Scientist: The target is a glutathione transferase from Strongyloidea, with this sequence: MQDKLFKEVFLPARDKFFGFMTKFLKESKSGYLVGDSLTFADLYLAETSAEFAKDFPSTYDGFPEVKAHAEKIRSIPALKKWIETRPVTKF

The starting binder is this antibody Fv: VH: EVQLVQSGAEVKKPGSSVKVSCKASGGTFSADVISWVRQAPGQGLEWMGVILILLDVTNYAQKFQGRVTITADESTSTAYMELSSLRSEDTAVYYCARLVFDEEHGAFQTYWGQGTLVTVSS VL: NFMLTQPHSVSESPGKTVTISCTRSMGGSGIFLLQWYQQRPGSAPTTVIYDDSNRPSGVPDRFSGSIDSSSNSASLTISGLKTEDEADYYCQSLKVSRMLMVFGGGTKLTVL

The two are predicted to dock like this:
Amino acid sequence: MQDKLFKEVFLPARDKFFGFMTKFLKESKSGYLVGDSLTFADLYLAETSAEFAKDFPSTYDGFPEVKAHAEKIRSIPALKKWIETRPVTKF
Amino acid sequence: EVQLVQSGAEVKKPGSSVKVSCKASGGTFSADVISWVRQAPGQGLEWMGVILILLDVTNYAQKFQGRVTITADESTSTAYMELSSLRSEDTAVYYCARLVFDEEHGAFQTYWGQGTLVTVSS
Amino acid sequence: NFMLTQPHSVSESPGKTVTISCTRSMGGSGIFLLQWYQQRPGSAPTTVIYDDSNRPSGVPDRFSGSIDSSSNSASLTISGLKTEDEADYYCQSLKVSRMLMVFGGGTKLTVL
């Protein structure tokens, strides 16, 4: 019962959100969600989708533009100095 | 030039609500993050919550969950913070802060509003 | 769900150098944005360092920021201290994926 509601409620909401983001990304000439420069929305989408994908390998299935965007954003050199590359720990 | 101008000081009774406005100029409002921060007399800065305007995504500090609502009106470039069920310990200066991308340095810089004093007294 | 710890106060003489630390309570992966704010009594905070080490226009180059990822810490360094540097200083971090902002408790800088 709980797994059915999760599958019928949560996954459609994810599909709606990534479908909406895919529309922005397909129309983008820059590779950013809006305009020709990075915005906080790009960081948010890239980080949230990448974190979700760690737990659920199928996260990007059907959404290759969202996957490509996450890879692009996390590769930006100017942002790398605060990106933590160590495994998550309790300390 | 990025500027944030907040609404004027307010005096409120316990149990009421307050809604503080933050009008932004400069930059691209919809691309920004607006955070609300308060400071009680003699205390440090206390984060209340944040809105990512483009996506209409909010996150509230647990302390204020259920009492705070943060919204934005893109047509007027104005963000709002509403705090309900006011108590005397809610007396503080309330600030909006705007996180804006600086293309020259590839970094996000915070700009602050001037603050809004809210006094809760009987 | 993390905390930022700053010393409660620091003091130093004019012309000297002070370093204010900001230590995150736990490590992690992903992007954490960092800001440093100066606040004089009765005034709104102002940004003195953004994204670890950048200075806004008008902030003197004697203000500098640095990161030590191995210790989950950041530092604000003020060289050539002037009496006008006397203020409260706050670090703030944002974990991007959670839209979670955390402020340090603040450090009162006294210049004697």

What does the site look like?

Colleague: It centres on a largely hydrophobic helical patch of the target: F40, A41, L43 and Y44. A loop carrying V34, L38 and T39 faces VH, while E47, E51 and W82 face VL. Binder residues take a VH or VL label, unlabelled ones belong to the target, and numbering runs sequentially along each chain. All structures and effects on binding here are computed predictions, not measurements.

Scientist: With the starting design as the current lead, how does VH L54T + VL G30E fare?

Colleague: It is predicted to be tolerated, with no gain, so the lead stays. VH T54 keeps the leucine's contact with V34 and also reaches A41. VL E30 loses the glycine's backbone hydrogen bond to E84 and sits near the like-charged E51, yet the pair shows no net cost.

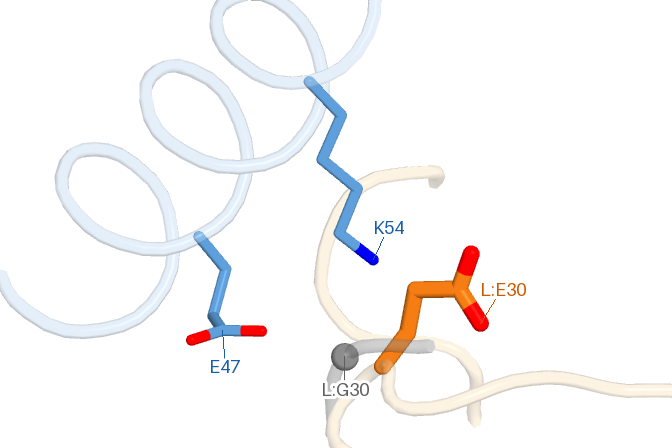
VL G30E near target E47 and K54, with the old binder laid onto the new pose, the old residue gray, the new one orange and target residues blue. Each close-up shows one of several predicted models, with close polar atoms joined by dashes; the text follows the consensus of the predictions, so the two can differ.

Scientist: What about VL M99I, in CDR-L3?

Colleague: It ranks about level with the current lead. Methionine rests against Y44, and isoleucine touches both Y44 and F40. Other contacts come and go, including a loss of VL L33 against F40, so the changes may cancel.

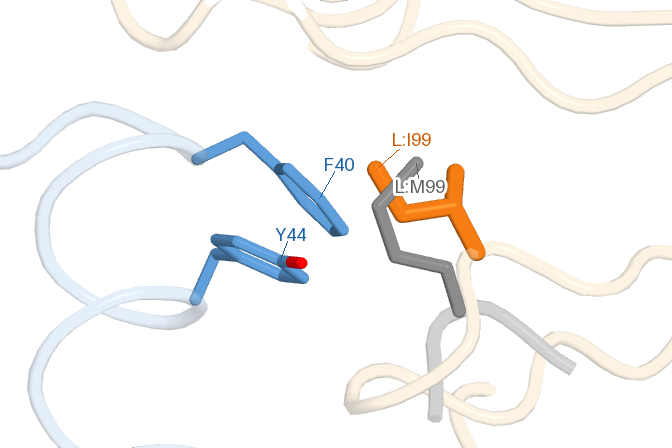
VL M99I with target F40 and Y44.

Scientist: And VH F101A + VL M26D?

Colleague: The ranking hardly moves. The CDR-H3 phenylalanine lies against L38, whereas alanine only grazes L38 and T39. VL M26 has just a glancing contact with K90 and F91, which aspartate gives up. Although the pose shifts, neither original side chain seems essential.

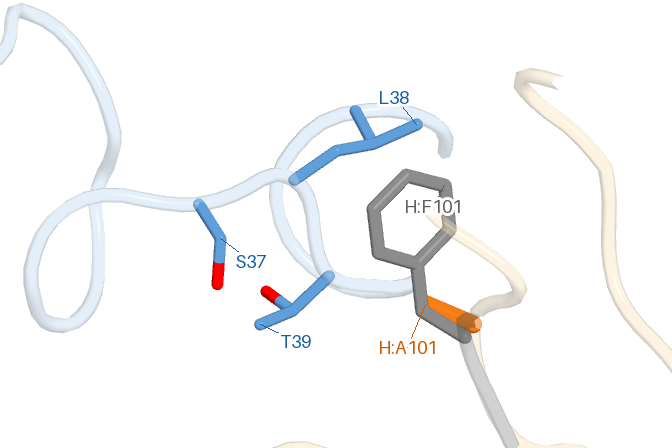
VH F101A with target S37, L38 and T39.

Scientist: How does VH L55V + VH F101V compare?

Colleague: This pair is predicted to be tolerated. In CDR-H2, VH L55 spans F17, M21, A41 and Y44, and the shorter valine keeps only M21. VH V101 adds T39 and F40 to the existing L38 contact, which may compensate.

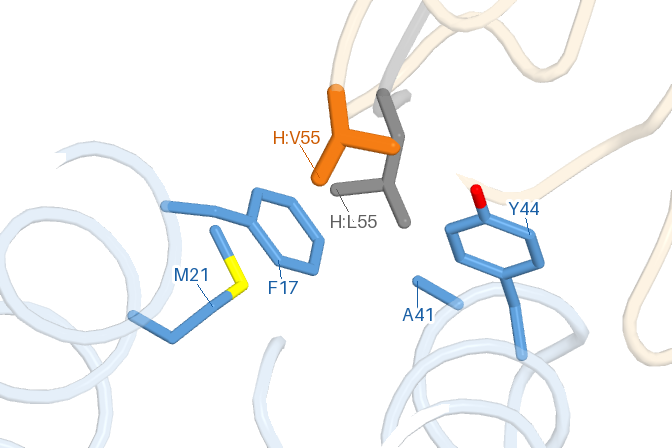
VH L55V with target F17, M21, A41 and Y44.

Scientist: What does VL D52N do in CDR-L2?

Colleague: Predicted binding is essentially unchanged. Aspartate brushes K81 and W82, and asparagine brushes only W82. The charge appears to matter little in this pose.

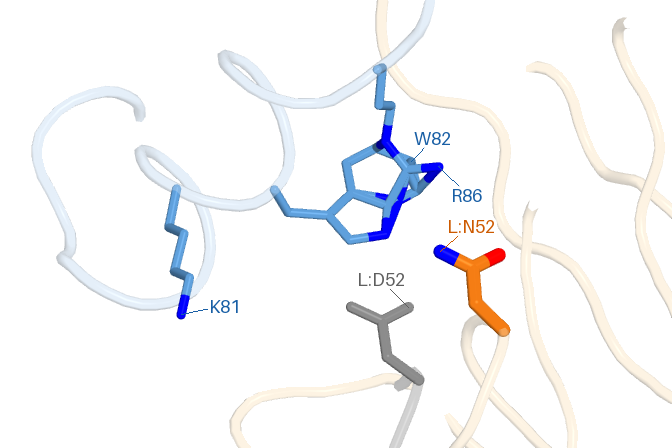
VL D52N with target K81, W82 and R86.

Scientist: And VL S29R + VL D52I?

Colleague: That candidate ranks alongside the current lead. Arginine replaces the serine's hydrogen bond to K54 with a positive charge near that lysine, while VL I52 makes firmer contact with K81 than aspartate does. Added packing may offset the repulsion.

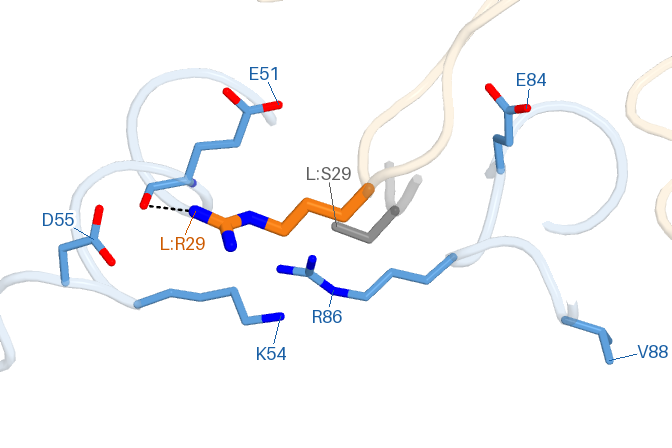
VL S29R with target E51, K54, D55, E84, R86 and V88.

Scientist: What happens with VL G28S + VL S29H, both in CDR-L1?

Colleague: They are predicted to be neutral. The pose shifts, and VL position 28 skims P87 and K90 instead of E84, R86 and V88. Histidine loses the serine's bond to K54, and the salt bridge from VL K95 to E51 also goes. New contacts from elsewhere in VL to K90 and F91 may make up the difference.

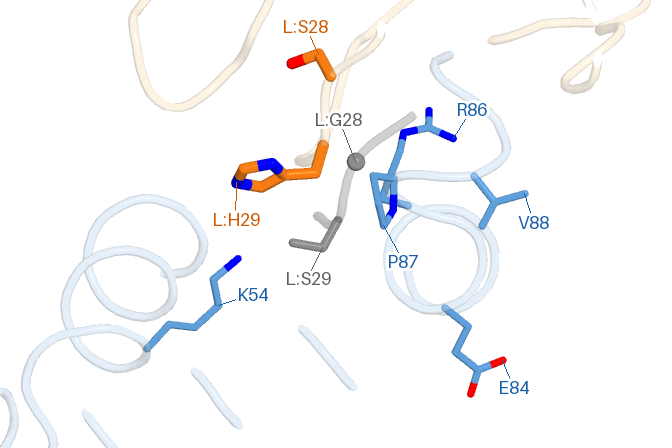
VL G28S + VL S29H with target K54, E84, R86, P87 and V88.

Scientist: How about VH L55D + VH F101I + VL S29K + VL L33F?

Colleague: The combination is predicted to be severely damaging. No reliable pose emerges, so only the old contacts offer clues. Aspartate would put a charge among F17, M21, A41 and Y44, where leucine suits the hydrophobic surface. That is a plausible cause, but the other mutations alter residues touching L38, K54 and F40, and none is isolated.

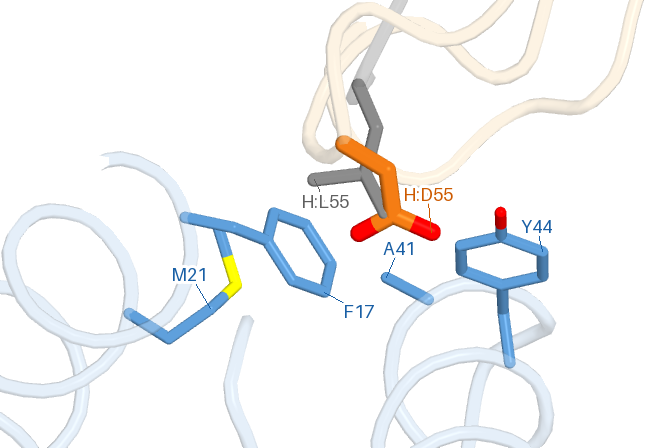
VH L55D with target F17, M21, A41 and Y44.

Scientist: Where does VH V33F + VL V96I land?

Colleague: It ranks lower than the current lead. Both larger residues keep their partners: F40 for VH F33, and F40, L43 and E47 for VL I96. However, VH L52 and VL L33 lose contact with F40. Extra bulk may displace these neighbours, though either mutation could be responsible.

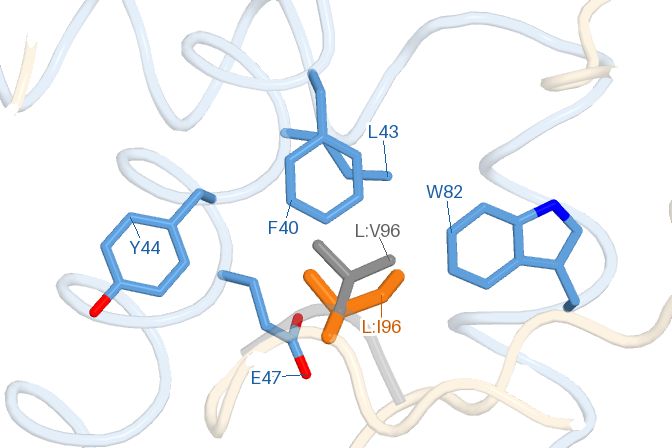
VL V96I with target F40, L43, Y44, E47 and W82.

Scientist: What about VL I31R alone?

Colleague: It is predicted to diminish binding. This CDR-L1 isoleucine sits against E47 and I83, and its backbone hydrogen-bonds to E47. With arginine, the complex cannot be placed with confidence. A nearby glutamate might seem inviting, but the long, charged side chain may simply not fit.

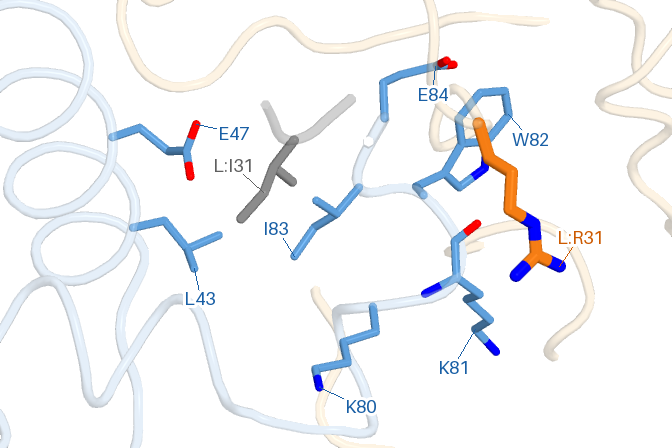
VL I31R laid onto the earlier design's pose, with target L43, E47 and K80 through E84.

Scientist: And VH L99V + VL G27S + VL S97R + VL M99F?

Colleague: This candidate ranks far lower, and its pose is uncertain. In the current lead, VH L99 touches F40, VL M99 touches Y44, and VL G27 is peripheral. VL S97 nestles against E47, T48 and E51, hydrogen-bonding to E51. Arginine could overfill that space, but the effects cannot be separated.

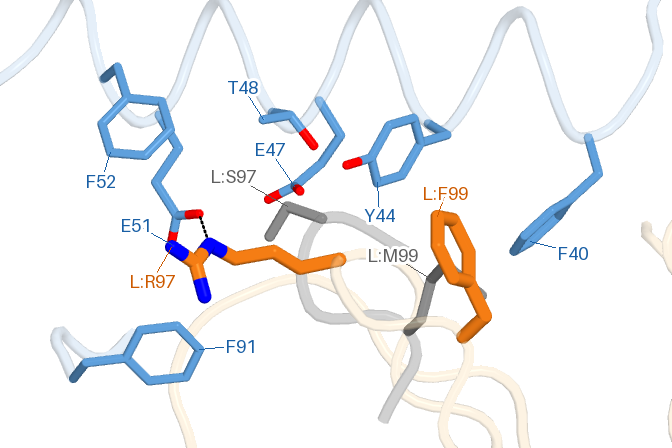
VL S97R + VL M99F with target F40, Y44, E47, T48, E51, F52 and F91.

Scientist: How does VL D52Q + VL V96Y fare?

Colleague: Predicted binding falls sharply, with no dependable pose to inspect. Since VL position 52 accepts asparagine and isoleucine in other candidates, suspicion falls on the tyrosine. VL V96 fits against F40, L43 and E47, where an aromatic ring may be too large.

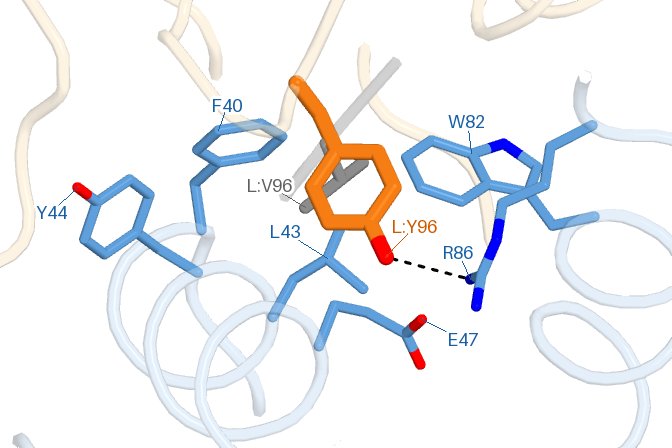
VL V96Y with target F40, L43, Y44, E47, W82 and R86.

Scientist: What does VH A31L do in CDR-H1?

Colleague: It is predicted to boost binding, and this candidate becomes the current lead. Alanine touches only T39, while leucine also reaches V34. The longer hydrophobic side chain probably covers more of that loop, outweighing the packing lost between VH E103 and S37 and between VL L33 and F40.

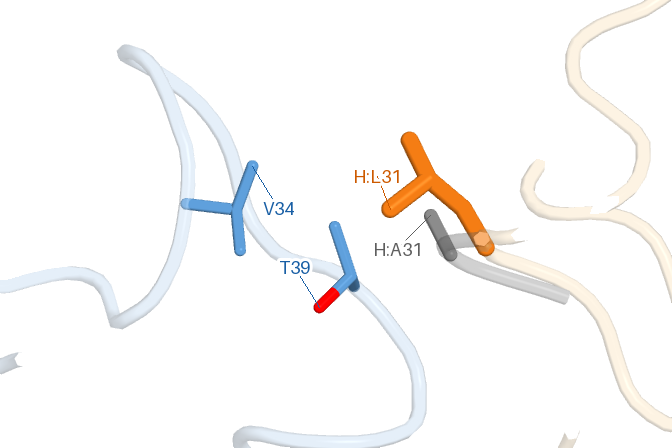
VH A31L with target V34 and T39.

Scientist: From that lead, what about VH L31S + VH L52F?

Colleague: The pair is predicted to be strongly damaging, so both leucines stay. Serine keeps T39 but gives up V34. VH F52 retains F40 and A41 but loses Y44, and nearby VH L55 loses A41. Losing V34 fits the previous result, although disturbed CDR-H2 packing may contribute as well.

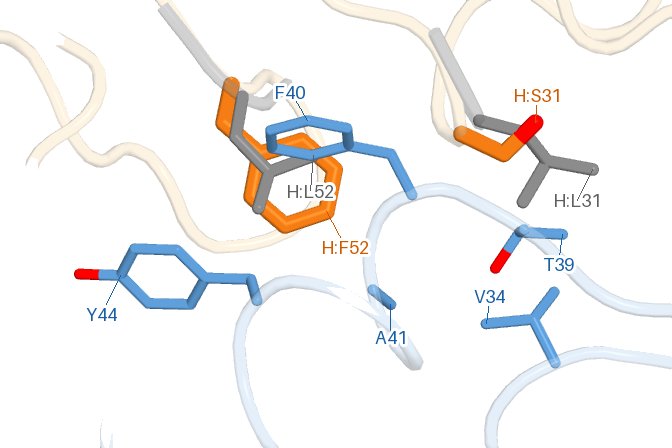
VH L31S + VH L52F with target V34, T39, F40, A41 and Y44.

Scientist: And VL S29D + VL I31R + VL V96F + VL R98Y?

Colleague: It ranks far below the current lead and yields no trustworthy pose. VL I31R, already unfavorable alone, removes an isoleucine that now touches E47, L79 and I83. VL V96F again puts a ring where valine meets F40, L43 and E47. Both are suspects, though I cannot exclude changing VL S29, which bonds to K54, or VL R98, which has no stable contact.

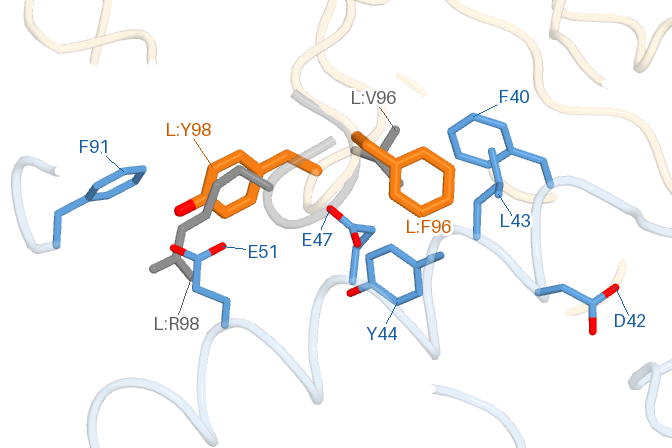
VL V96F + VL R98Y laid onto the earlier design's pose, with target F40, D42, L43, Y44, E47, E51 and F91.

Scientist: How does VH V57I + VH F101V + VL I31N + VL M99L compare?

Colleague: It is predicted to be advantageous, and all four mutations pass into the current lead. VH I57 still meets Y44, VL L99 keeps the F40 and Y44 contacts that methionine makes in the preceding lead, and VH V101 loosens the contact with L38. VL N31 preserves the interactions with E47, but trades packing against L79 and I83 for a hydrogen bond to the L79 backbone. VL L33 also gains L43. The compact amide or a subtly better fit around Y44 could help, but no single mutation can take the credit.

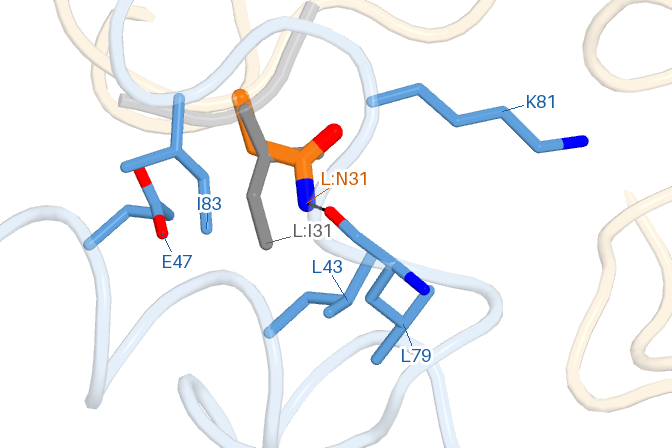
VL I31N with target L43, E47, L79, K81 and I83.

Scientist: What happens with VH G106L + VL F32H?

Colleague: This candidate ranks higher and becomes the current lead. In CDR-H3, glycine scarcely reaches L38, A78 and L79, whereas leucine settles against L38 and A78. In CDR-L1, the phenylalanine's packing against W82 gives way to backbone hydrogen bonding with W82 and R86, and VL M26 gains F91. Both hydrophobic coverage and polar contacts may contribute.

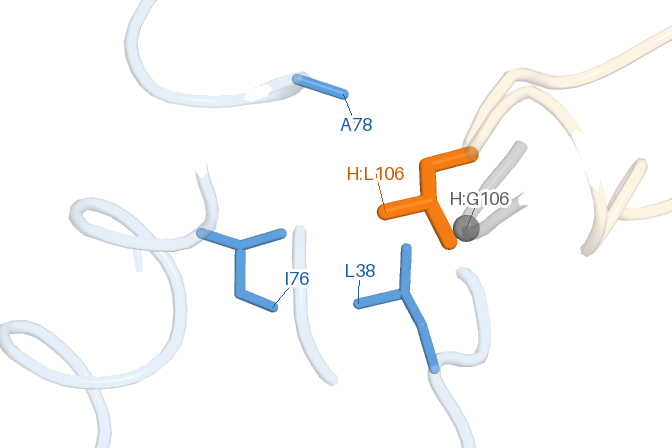
VH G106L with target L38, I76 and A78.

Scientist: Which design ranks highest overall?

Colleague: That one, which ranks far above the start and has a confidently predicted interface. It carries VH A31L + VH V57I + VH F101V + VH G106L + VL I31N + VL F32H + VL M99L, giving this sequence: VH: EVQLVQSGAEVKKPGSSVKVSCKASGGTFSLDVISWVRQAPGQGLEWMGVILILLDITNYAQKFQGRVTITADESTSTAYMELSSLRSEDTAVYYCARLVVDEEHLAFQTYWGQGTLVTVSS VL: NFMLTQPHSVSESPGKTVTISCTRSMGGSGNHLLQWYQQRPGSAPTTVIYDDSNRPSGVPDRFSGSIDSSSNSASLTISGLKTEDEADYYCQSLKVSRLLMVFGGGTKLTVL

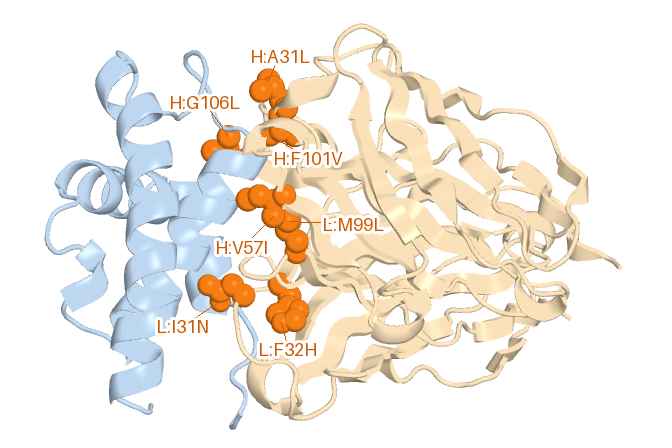
The whole final complex, with the target pale blue, the binder pale orange and side chains that differ from the start as orange spheres.

Scientist: So what does this target want from a binder?

Colleague: The predictions favor a mostly aliphatic surface over F40, A41, L43 and Y44. It comes from VH V33, VH L52, VH L55, VH I57 and VH L99, together with VL L33, VL L94, VL V96 and VL L99, while VH F108 supplies an aromatic ring. Beside that core, they favor leucine at VH position 31 to reach V34 and, on less direct evidence, at VH position 106 to reach L38 and A78.

Toward E47, E51, W82 and R86, the favored design offers hydrogen bonds through VL N31, VL H32 and VL S97. VH position 101 and VL positions 29 and 52 appear more permissive, although VL D52 forms a salt bridge with R86 in the final model.

The clearest thing to avoid is arginine at VL position 31. Combined mutations also argue against enlarging VL V96, adding aromatic rings around F40 and Y44, or placing a charge at VH position 55 or VL position 97. Overall, the predictions favor keeping the core side chains near their present size and extending contact at the edges.